# Designing an antibody Fv against RNA polymerase subunit H

A loop lysine, caught between acidic side chains of the antibody, marks this site on DNA-directed RNA polymerase subunit H from the DPANN group. Nearby lie a hydrophobic patch and an acidic stretch leading into a helix.

Target: MVKKQIQIQDHVLLLKHKKLDDKALEGLLNKYNISPKQLPKVYKKDPALREIEDVKAGDIIEIERDSPTANKTKFYRVVVDG

Starting Fv: VH: QVQLQESGPGLVKPSETLSLTCTVSGGSSSISNYPWGWIRQPPGKGLEWIGSIQFGEPTNYNPSLKSRVTISVDTSKNQFSLKMNSMTAADTAVYYCARISIRISVEFDGGLIKNFEYWGQGTLVTVSS VL: QSALTQPPSVSGAPGQRVAISCTGSSALIGRYSAVHWYQQLPRTAPKLLIYGASLRDSGVPDRFSGSQSGTSASLVITGLQPEDEADYFCQSVDSSTGGFVFGTGTKVTVL

Here is the predicted structure of the unmutated complex.
């Protein structure tokens, strides 16, 4: 009973956020052939971004589950001013 | 934060070759992960883009200068350089190096926007005999 | 010659509003090419103010604003301050060549 509650709480702390550099940004758009308008947004002041230096509107943030046991899944969001 | 510093001679004789180096320091940027540019400004006049380089890609030059300009990267020293042949008095200017930023614009069909976000302090190059 | 054209100078008293235009061909300003703005104080390097037509760079006061419509862009300074006396340049990328183009520059004088 107690062990199940502890395990559930640990999952929400495993998301990694990083800013893509310019070469990775271009590679991402080419690889997926996506319109940038289709990308979900994240606000520049979002607390998840506070440890990333020099975040500006128009940057792409890569979000990845940081778990040694989970399949790695990457999500991308474009930074906007809120 | 990334810092850029131009270095090279301040005086060049007519017909000789200018050689400038930009040293990139600070921040977590590797020179190979970003594009870089050279810009010049004659005293009292406007800004002129000379060329840009991204490691592993063809170099892009201002067509008006292309025949006498070479830009190169040295990843081991985290530097990029400008060589400009056949200097004349008209080439007297402040020379700036800069990092080019590439971002996404959601308002302009979500296209790429490119500008010069970080600049060196500039170095004056005078062409005089 | 492909050019971004700006007025050579504008002036205003402290507290007033000034606007600087930047005009060019559809390859330089338009759907696929946003305008960026730089401030250059005397004897210093240019500093990015506005990028992507209207986005302020970090630390830029909100009295600076930018807009773009058609083949024209504008930088507006409200509440003009003495320290705003500088040269201002627009810049874009030619959508047909990929080359970087700066505007002719505007000197702002605070009276």
């Amino acid at each position: 009973m107690v062990k199940k509650q502890i395990q559930i709480q640990d999952h929400v702390l495993l998301l990694k956020h990083k800013k893509l550099d310019d070469k990775a940004l271009e590679g991402l758009l080419n690889k997926y052939n996506i319109s940038p308008k289709q990308l979900p947004k994240v606000y520049k002041k979002d607390p998840a971004l506070r440890e990333i230096e020099d975040v500006k509107a128009g940057d792409i943030i890569e979000i990845e589950r940081d778990s040694p046991t989970a399949n790695k899944t990457k999500f991308y969001r474009v930074v906007v001013d809120g | 934060q990334v810092q850029l510093q131009e270095s090279g001679p301040g005086l060049v004789k007519p017909s000789e070759t200018l050689s400038l180096t930009c040293t990139v320091s600070g921040g977590s940027s590797s020179i190979s992960n970003y594009p870089w540019g050279w810009i010049r400004q004659p005293p009292g006049k406007g800004l002129e883009w000379i060329g840009s380089i991204q490691f592993g890609e063809p170099t892009n030059y201002n067509p008006s200068l292309k025949s006498r300009v070479t830009i190169s990267v040295d990843t081991s020293k985290n530097q990029f350089s400008l060589k400009m042949n056949s200097m004349t008095a008209a080439d007297t200017a402040v020379y700036y190096c800069a990092r080019i930023s590439i971002r996404i614009s959601v308002e302009f069909d979500g296209g790429l926007i490119k500008n010069f976000e970080y600049w060196g302090q500039g170095t004056l190059v005078t062409v005089s005999s | 010659q492909s050019a971004l054209t700006q007025p050579p100078s504008v002036s205003g008293a402290p507290g007033q509003r000034v606007a600087i235009s930047c005009t060019g061909s559809s390859a330089l300003i338009g759907r696929y090419s946003a305008v960026h703005w730089y401030q250059q104080l005397p004897r210093t390097a240019p500093k990015l103010l506005i990028y992507g037509a209207s986005l302020r760079d970090s630390g830029v006061p909100d009295r600076f604003s930018g807009s773009q419509s058609g083949t024209s862009a504008s930088l507006v300074i409200t509440g003009l301050q003495p320290e705003d006396e500088a040269d201002y340049f627009c810049q874009s990328v030619d959508s047909s060549t990929g080359g970087f183009v700066f505007g002719t520059g505007t000197k702002v004088t605070v009276l």

All structures and outcomes here are computed, and none has been tested experimentally. Numbering is sequential along each chain, with no antibody scheme applied. Each mutant is compared with the parent sequence, the best design up to that point.

## 1. Light-chain Gly98Asn

Predicted binding is unchanged with Gly98Asn. Neither residue holds a lasting target contact from this CDR-L3 position. Elsewhere, heavy-chain Asn33 loses its hydrogen bond to target Asp21 at no evident cost. The parent sequence stays.

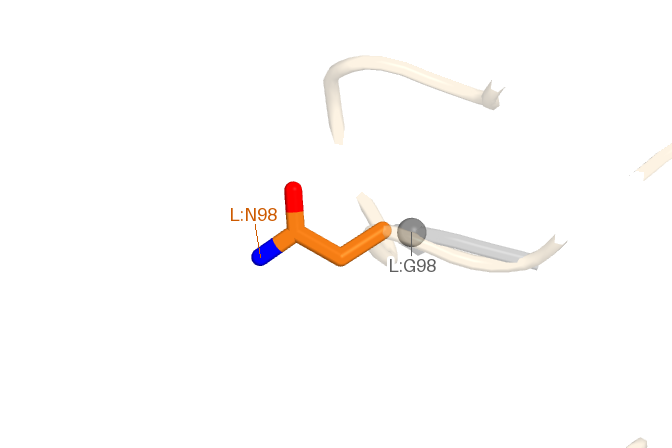
Light-chain Gly98Asn has no target residue near enough to draw; close-ups show old side chains in gray, new ones in orange and target residues in blue. Each close-up shows one of several predicted models, with close polar atoms joined by dashes; the discussion ignores those that don't recur across predictions.

## 2. Heavy-chain Leu112Asn

Leu112Asn is expected to hurt and is dropped. The CDR-H3 leucine only grazes target Leu25, Glu26 and Leu29, yet the mutant cannot be placed reliably. A polar amide may be a poor neighbor for those leucines.

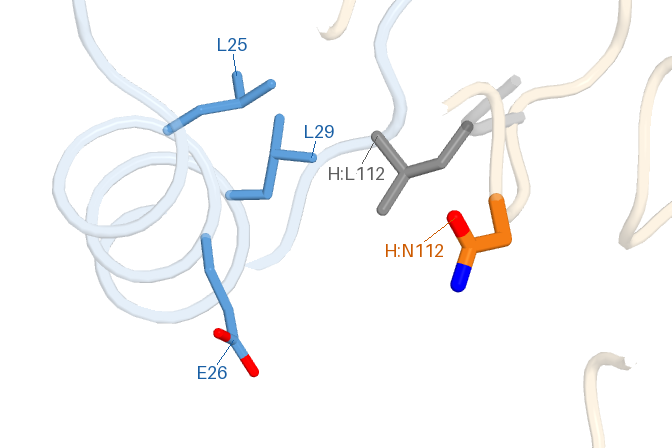
Heavy-chain Leu112Asn with target Leu25, Glu26 and Leu29.

## 3. Light-chain Tyr32Gly

Tyr32Gly leaves predicted binding about the same and is not kept. This CDR-L1 position has no persistent target contact before or after, so the ring appears dispensable.

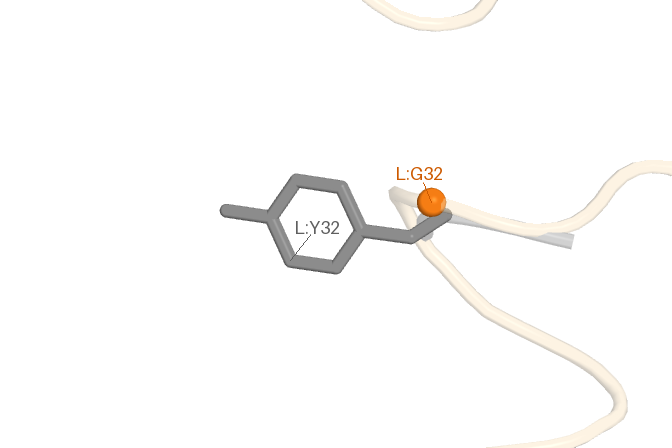
Light-chain Tyr32Gly, with no target residue in drawing range.

## 4. Light-chain Asp57Ala

Asp57Ala is predicted to destabilize the complex. The CDR-L2 aspartate forms a salt bridge with target Lys56, which alanine cannot do, and the mutant's placement becomes uncertain. The charge pair probably helps anchor the light chain, and aspartate stays.

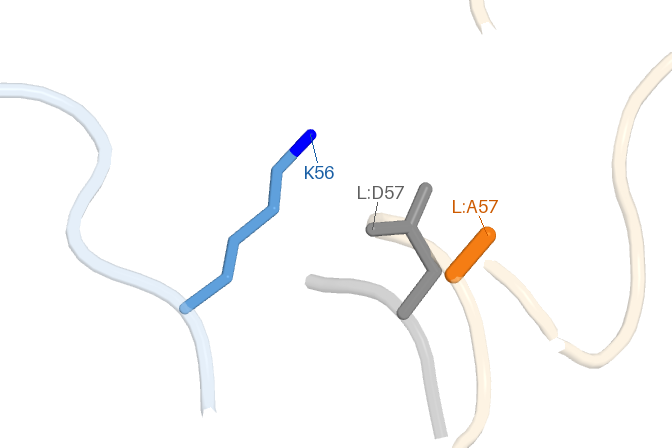
Light-chain Asp57Ala with target Lys56.

## 5. Heavy-chain Ser32Arg + Ile104Leu + light-chain Leu55Gln

This mutant is expected to be a weaker binder and is discarded. In the parent sequence, heavy-chain Ser32 brushes target Lys23, and light-chain Leu55 rests on target Ala57. Heavy-chain Ile104 in CDR-H3 fills the target's hydrophobic patch of Leu25, Leu29, Pro36, Ile60 and Val78, with a backbone hydrogen bond to Gly58.

No dependable binding mode emerges. Charge repulsion, altered branching or lost nonpolar contact could each be responsible.

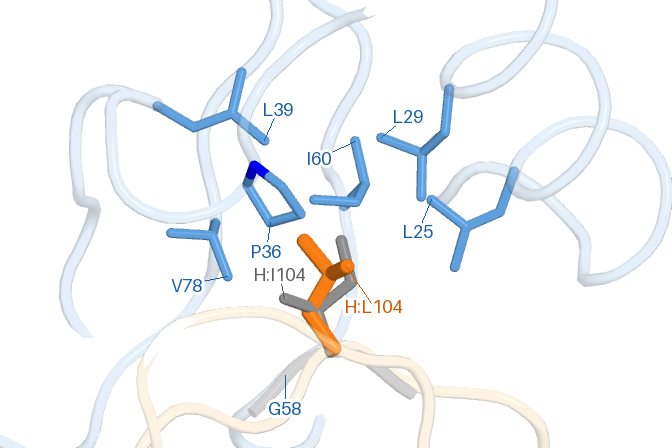
Heavy-chain Ile104Leu with target Leu25, Leu29, Pro36, Leu39, Gly58, Ile60 and Val78.

## 6. Heavy-chain Ile100Val + Asp109Gln + light-chain Leu55Phe

The modelled interface deteriorates with these mutations, and none is kept. Heavy-chain Ile100 lightly touches target Asp22, and heavy-chain Asp109 pairs with target Lys37. Glutamine removes that negative charge, while phenylalanine brings more bulk beside target Ala57. The mutant's orientation is uncertain, and the effects cannot be separated.

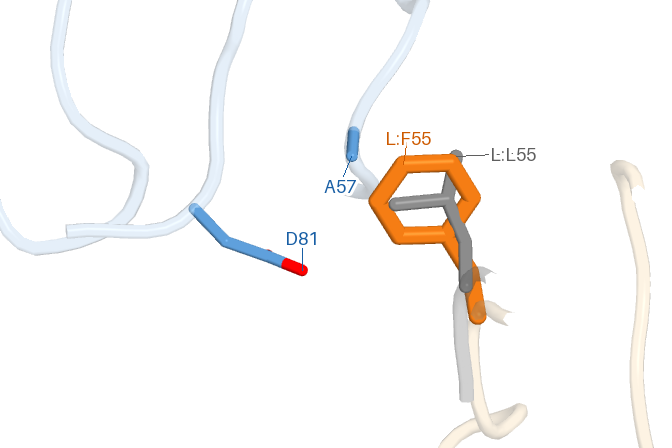
Light-chain Leu55Phe with target Ala57 and Asp81.

## 7. Heavy-chain Ser105Asp

Predicted binding is improved by Ser105Asp, and this mutant becomes the parent sequence. Neither residue holds a target contact, so the effect is presumably indirect, perhaps through the shape of CDR-H3.

Heavy-chain Val106 now meets target Val80, and heavy-chain Gln54 hydrogen-bonds to target Glu26. Heavy-chain Arg103 escapes its unfavorable proximity to target Lys19, although heavy-chain Phe55 loses a backbone hydrogen bond to target Lys23.

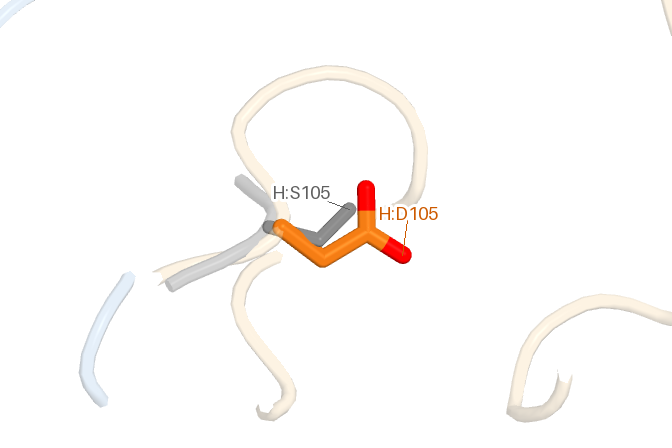
Heavy-chain Ser105Asp, with no target residue near enough to show.

## 8. Heavy-chain Ser29Gly

Ser29Gly is expected to help and is carried forward. This CDR-H1 position stays off the target, but glycine may let the loop settle differently. Heavy-chain Phe55 gains contact with target Lys23, while heavy-chain Ile102 leaves target Glu26 and heavy-chain Asp109 loses its salt bridge to target Lys37. These exchanges do not clearly explain the gain.

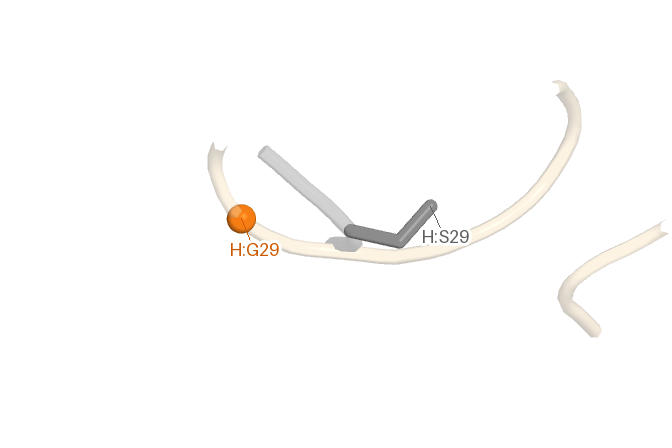
Heavy-chain Ser29Gly, with no target residue close enough to draw.

## 9. Heavy-chain Tyr34Phe

Tyr34Phe reduces predicted binding, so tyrosine stays. Both CDR-H1 rings lie against target Asp21 and Asp22, but the hydroxyl may suit these acidic neighbors better. Heavy-chain Phe55 and Leu112 lose contact with target Lys23 and Leu29, respectively. Heavy-chain Arg103 approaches target Lys19 again, and the salt bridge to target Lys37 returns.

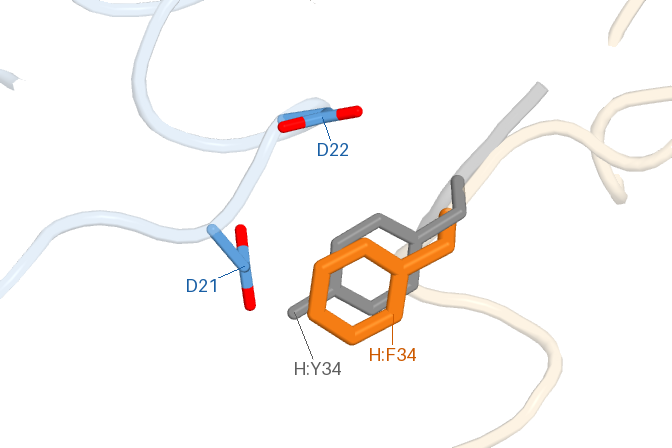
Heavy-chain Tyr34Phe with target Asp21 and Asp22.

## 10. Heavy-chain Ser101Gly

Ser101Gly is predicted to destabilize the complex severely and is rejected. Both residues merely skim target Asp22. Heavy-chain Phe55 leaves target Lys23 and light-chain Ser58 loses a hydrogen bond to target Asp54, though heavy-chain Leu112 gains contact with target Leu25. These shifts hardly account for so large a loss; glycine may loosen the base of CDR-H3.

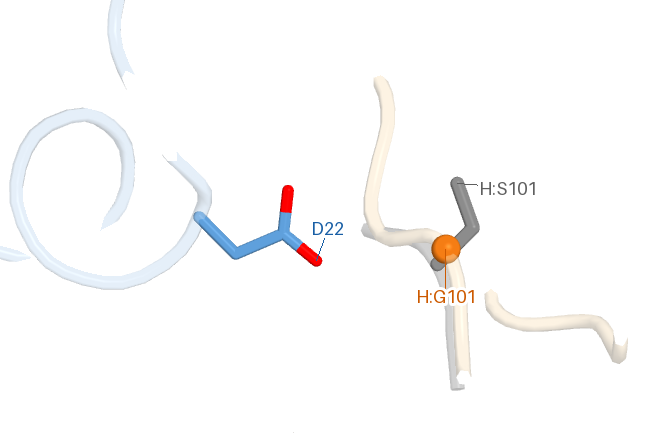
Heavy-chain Ser101Gly with target Asp22.

## 11. Heavy-chain Pro58Lys + Ile104Val + Asp109Trp

This mutant is expected to be a stronger binder, and all its mutations enter the parent sequence. Heavy-chain position 58, in CDR-H2, remains off the target. Val104 preserves isoleucine's contacts with target Pro36, Gly58, Ile60 and Val78, including the backbone hydrogen bond.

Where Asp109 meets only target Lys37, tryptophan spreads across Pro36, Lys37, Lys41 and Val78. Its broad ring suits nonpolar surfaces and lysine methylenes, although this mutant alone cannot assign credit. Heavy-chain Leu112 also gains contact with target Leu25.

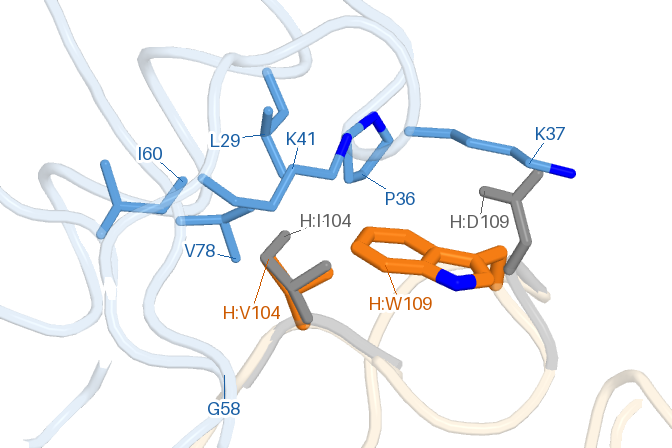
Heavy-chain Ile104Val + Asp109Trp with target Leu29, Pro36, Lys37, Lys41, Gly58, Ile60 and Val78.

## 12. Heavy-chain Trp109Gly

With Trp109Gly, predicted binding is reduced. Only a faint contact with target Lys37 remains, and those with Pro36, Lys41 and Val78 disappear. This suggests that the ring contributes in its own right, and tryptophan is retained.

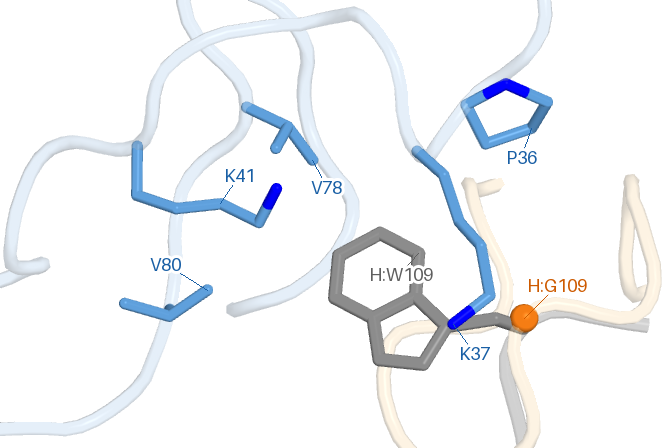
Heavy-chain Trp109Gly with target Pro36, Lys37, Lys41, Val78 and Val80.

## 13. Heavy-chain Phe55Trp

Phe55Trp makes no clear difference to predicted binding and is not adopted. Either CDR-H2 ring covers target Asp22, Lys23 and Glu26. Tryptophan adds a hydrogen bond to Glu26 while heavy-chain Gln54 loses its own, plausibly an even trade.

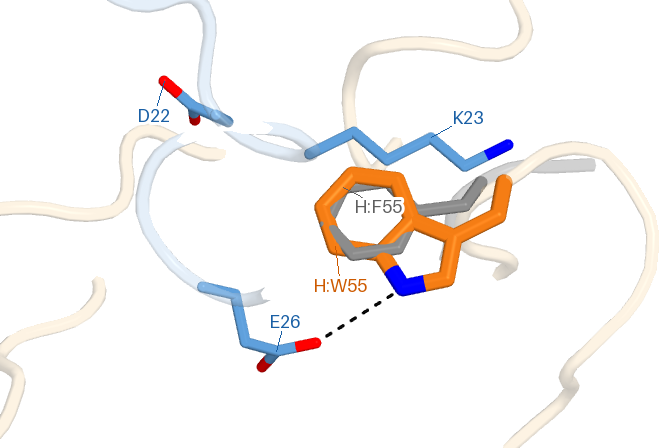
Heavy-chain Phe55Trp with target Asp22, Lys23 and Glu26.

## 14. Heavy-chain Tyr34His

Predicted binding holds steady with Tyr34His, and the parent sequence stays. Histidine exchanges tyrosine's packing against target Asp21 and Asp22 for a hydrogen bond to Asp22, and heavy-chain Leu112 gains contact with target Glu26. Together with the phenylalanine result, this suggests a preference for a ring bearing a polar group.

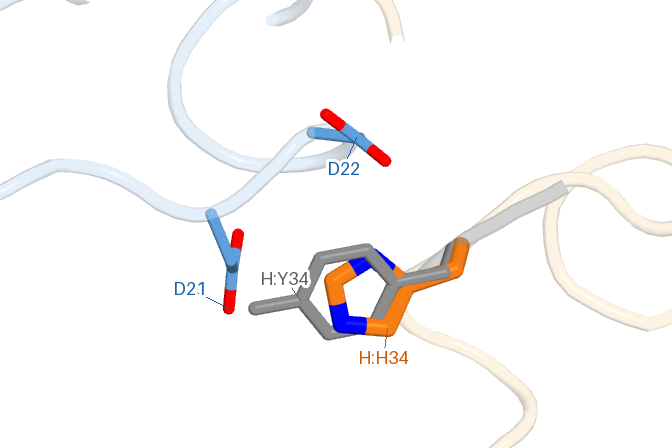
Heavy-chain Tyr34His with target Asp21 and Asp22.

## 15. Heavy-chain Phe55Leu + Ile102Tyr + Arg103Leu

The modelled interface deteriorates sharply, and the mutant is discarded. In the parent sequence, heavy-chain Ile102 makes a backbone hydrogen bond to target Asp22. Heavy-chain Arg103 lies along target Lys56 and Gly58 and forms a salt bridge with Asp59.

The mutant docks differently: Leu55 leaves the target, Tyr102 meets target Ile34 and Gln38, and Leu103 meets target Pro40 and Phe75. Several anchors vanish together, so no single mutation can be blamed.

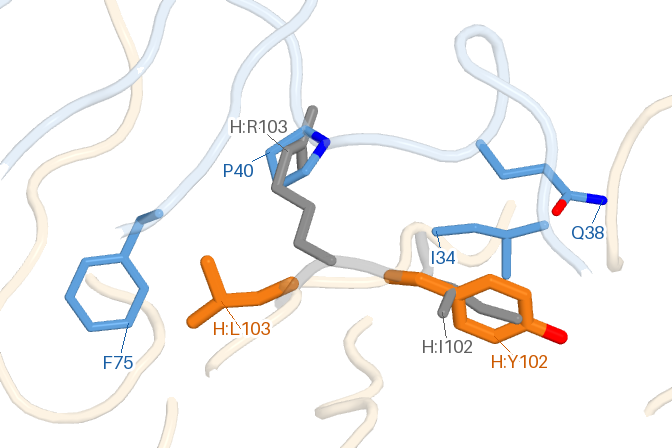
Heavy-chain Arg103Leu + Ile102Tyr with target Ile34, Gln38, Pro40 and Phe75, the old binder overlaid on the new pose.

## 16. Light-chain Ser58Leu

Ser58Leu is neutral for predicted binding and is not kept. The CDR-L2 serine hydrogen-bonds to target Asp54, whereas leucine leans against Asp54 and Lys56. Packing apparently compensates for the lost bond.

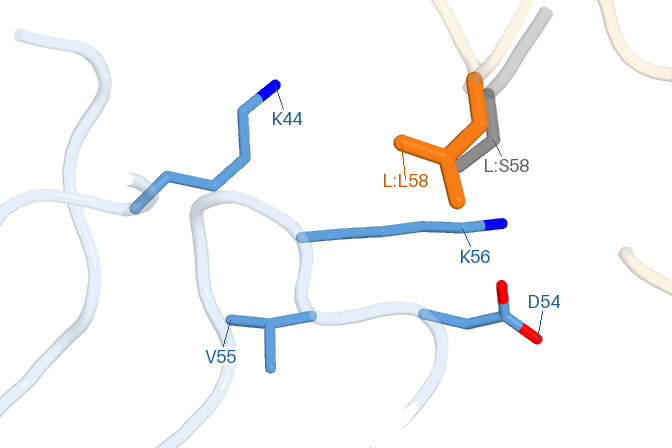
Light-chain Ser58Leu with target Lys44, Asp54, Val55 and Lys56.

## 17. Heavy-chain Gln54Tyr + Val104Leu + Trp109Pro

This mutant is expected to be a much weaker binder and is rejected. Tyr54 loses glutamine's hydrogen bond to target Glu26. Leu104 keeps the backbone bond to target Gly58 and most of valine's packing, but Pro109 reaches only target Lys37. Heavy-chain Val106 and Leu112 also lose target Val80 and Leu25, respectively. Losing tryptophan probably contributes, as it does in mutant 12, though the other mutations may add to the damage.

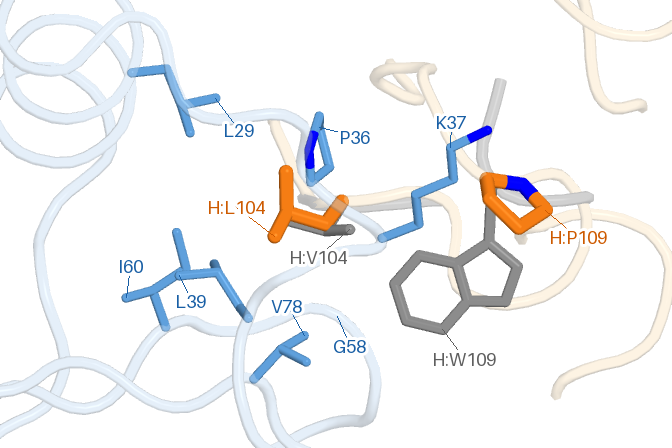
Heavy-chain Val104Leu + Trp109Pro with target Leu29, Pro36, Lys37, Leu39, Gly58, Ile60 and Val78.

## The resulting design

Mutant 11 is the best overall, carrying heavy-chain Ser29Gly + Pro58Lys + Ile104Val + Ser105Asp + Asp109Trp. Its predicted binding is greatly improved over the start, and its interface is modelled with confidence.

Final Fv: VH: QVQLQESGPGLVKPSETLSLTCTVSGGSGSISNYPWGWIRQPPGKGLEWIGSIQFGEKTNYNPSLKSRVTISVDTSKNQFSLKMNSMTAADTAVYYCARISIRVDVEFWGGLIKNFEYWGQGTLVTVSS VL: QSALTQPPSVSGAPGQRVAISCTGSSALIGRYSAVHWYQQLPRTAPKLLIYGASLRDSGVPDRFSGSQSGTSASLVITGLQPEDEADYFCQSVDSSTGGFVFGTGTKVTVL

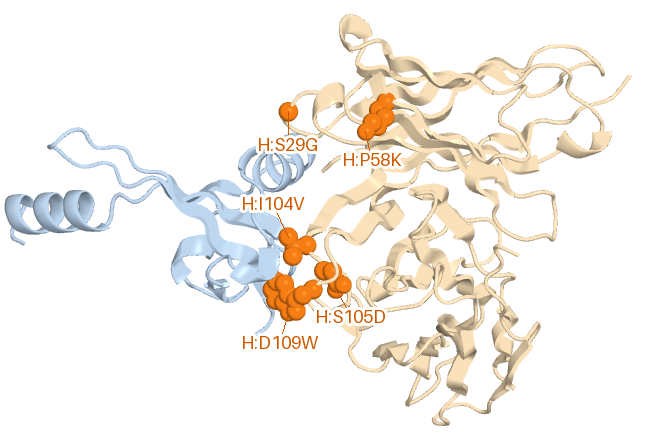
The final complex, with the target pale blue, the binder pale orange and side chains that differ from the start as orange spheres.

## What this target wants from a binder

The predictions favor nonpolar CDR-H3 side chains over the hydrophobic patch. Heavy-chain position 104 accommodates valine or isoleucine, with its backbone bonded to target Gly58; leucine appears only in poorer combination mutants. Heavy-chain Trp109 covers target Pro36, Lys37, Lys41 and Val78, while heavy-chain Leu112 meets target Leu25 and Leu29.

Around the patch, the models favor complementary charges: light-chain Asp57 and heavy-chain Glu117 at target Lys56, and heavy-chain Arg103 at target Asp59. Near target Asp21 to Glu26, they favor tyrosine or histidine at heavy-chain 34 and phenylalanine or tryptophan at heavy-chain 55. Heavy-chain Gly29 and Asp105 are expected to help without direct contact.

The changes predicted to hurt on their own, and so best avoided, are alanine at light-chain 57 and, in the heavy chain, phenylalanine at 34, asparagine at 112, and glycine at 109 or especially 101.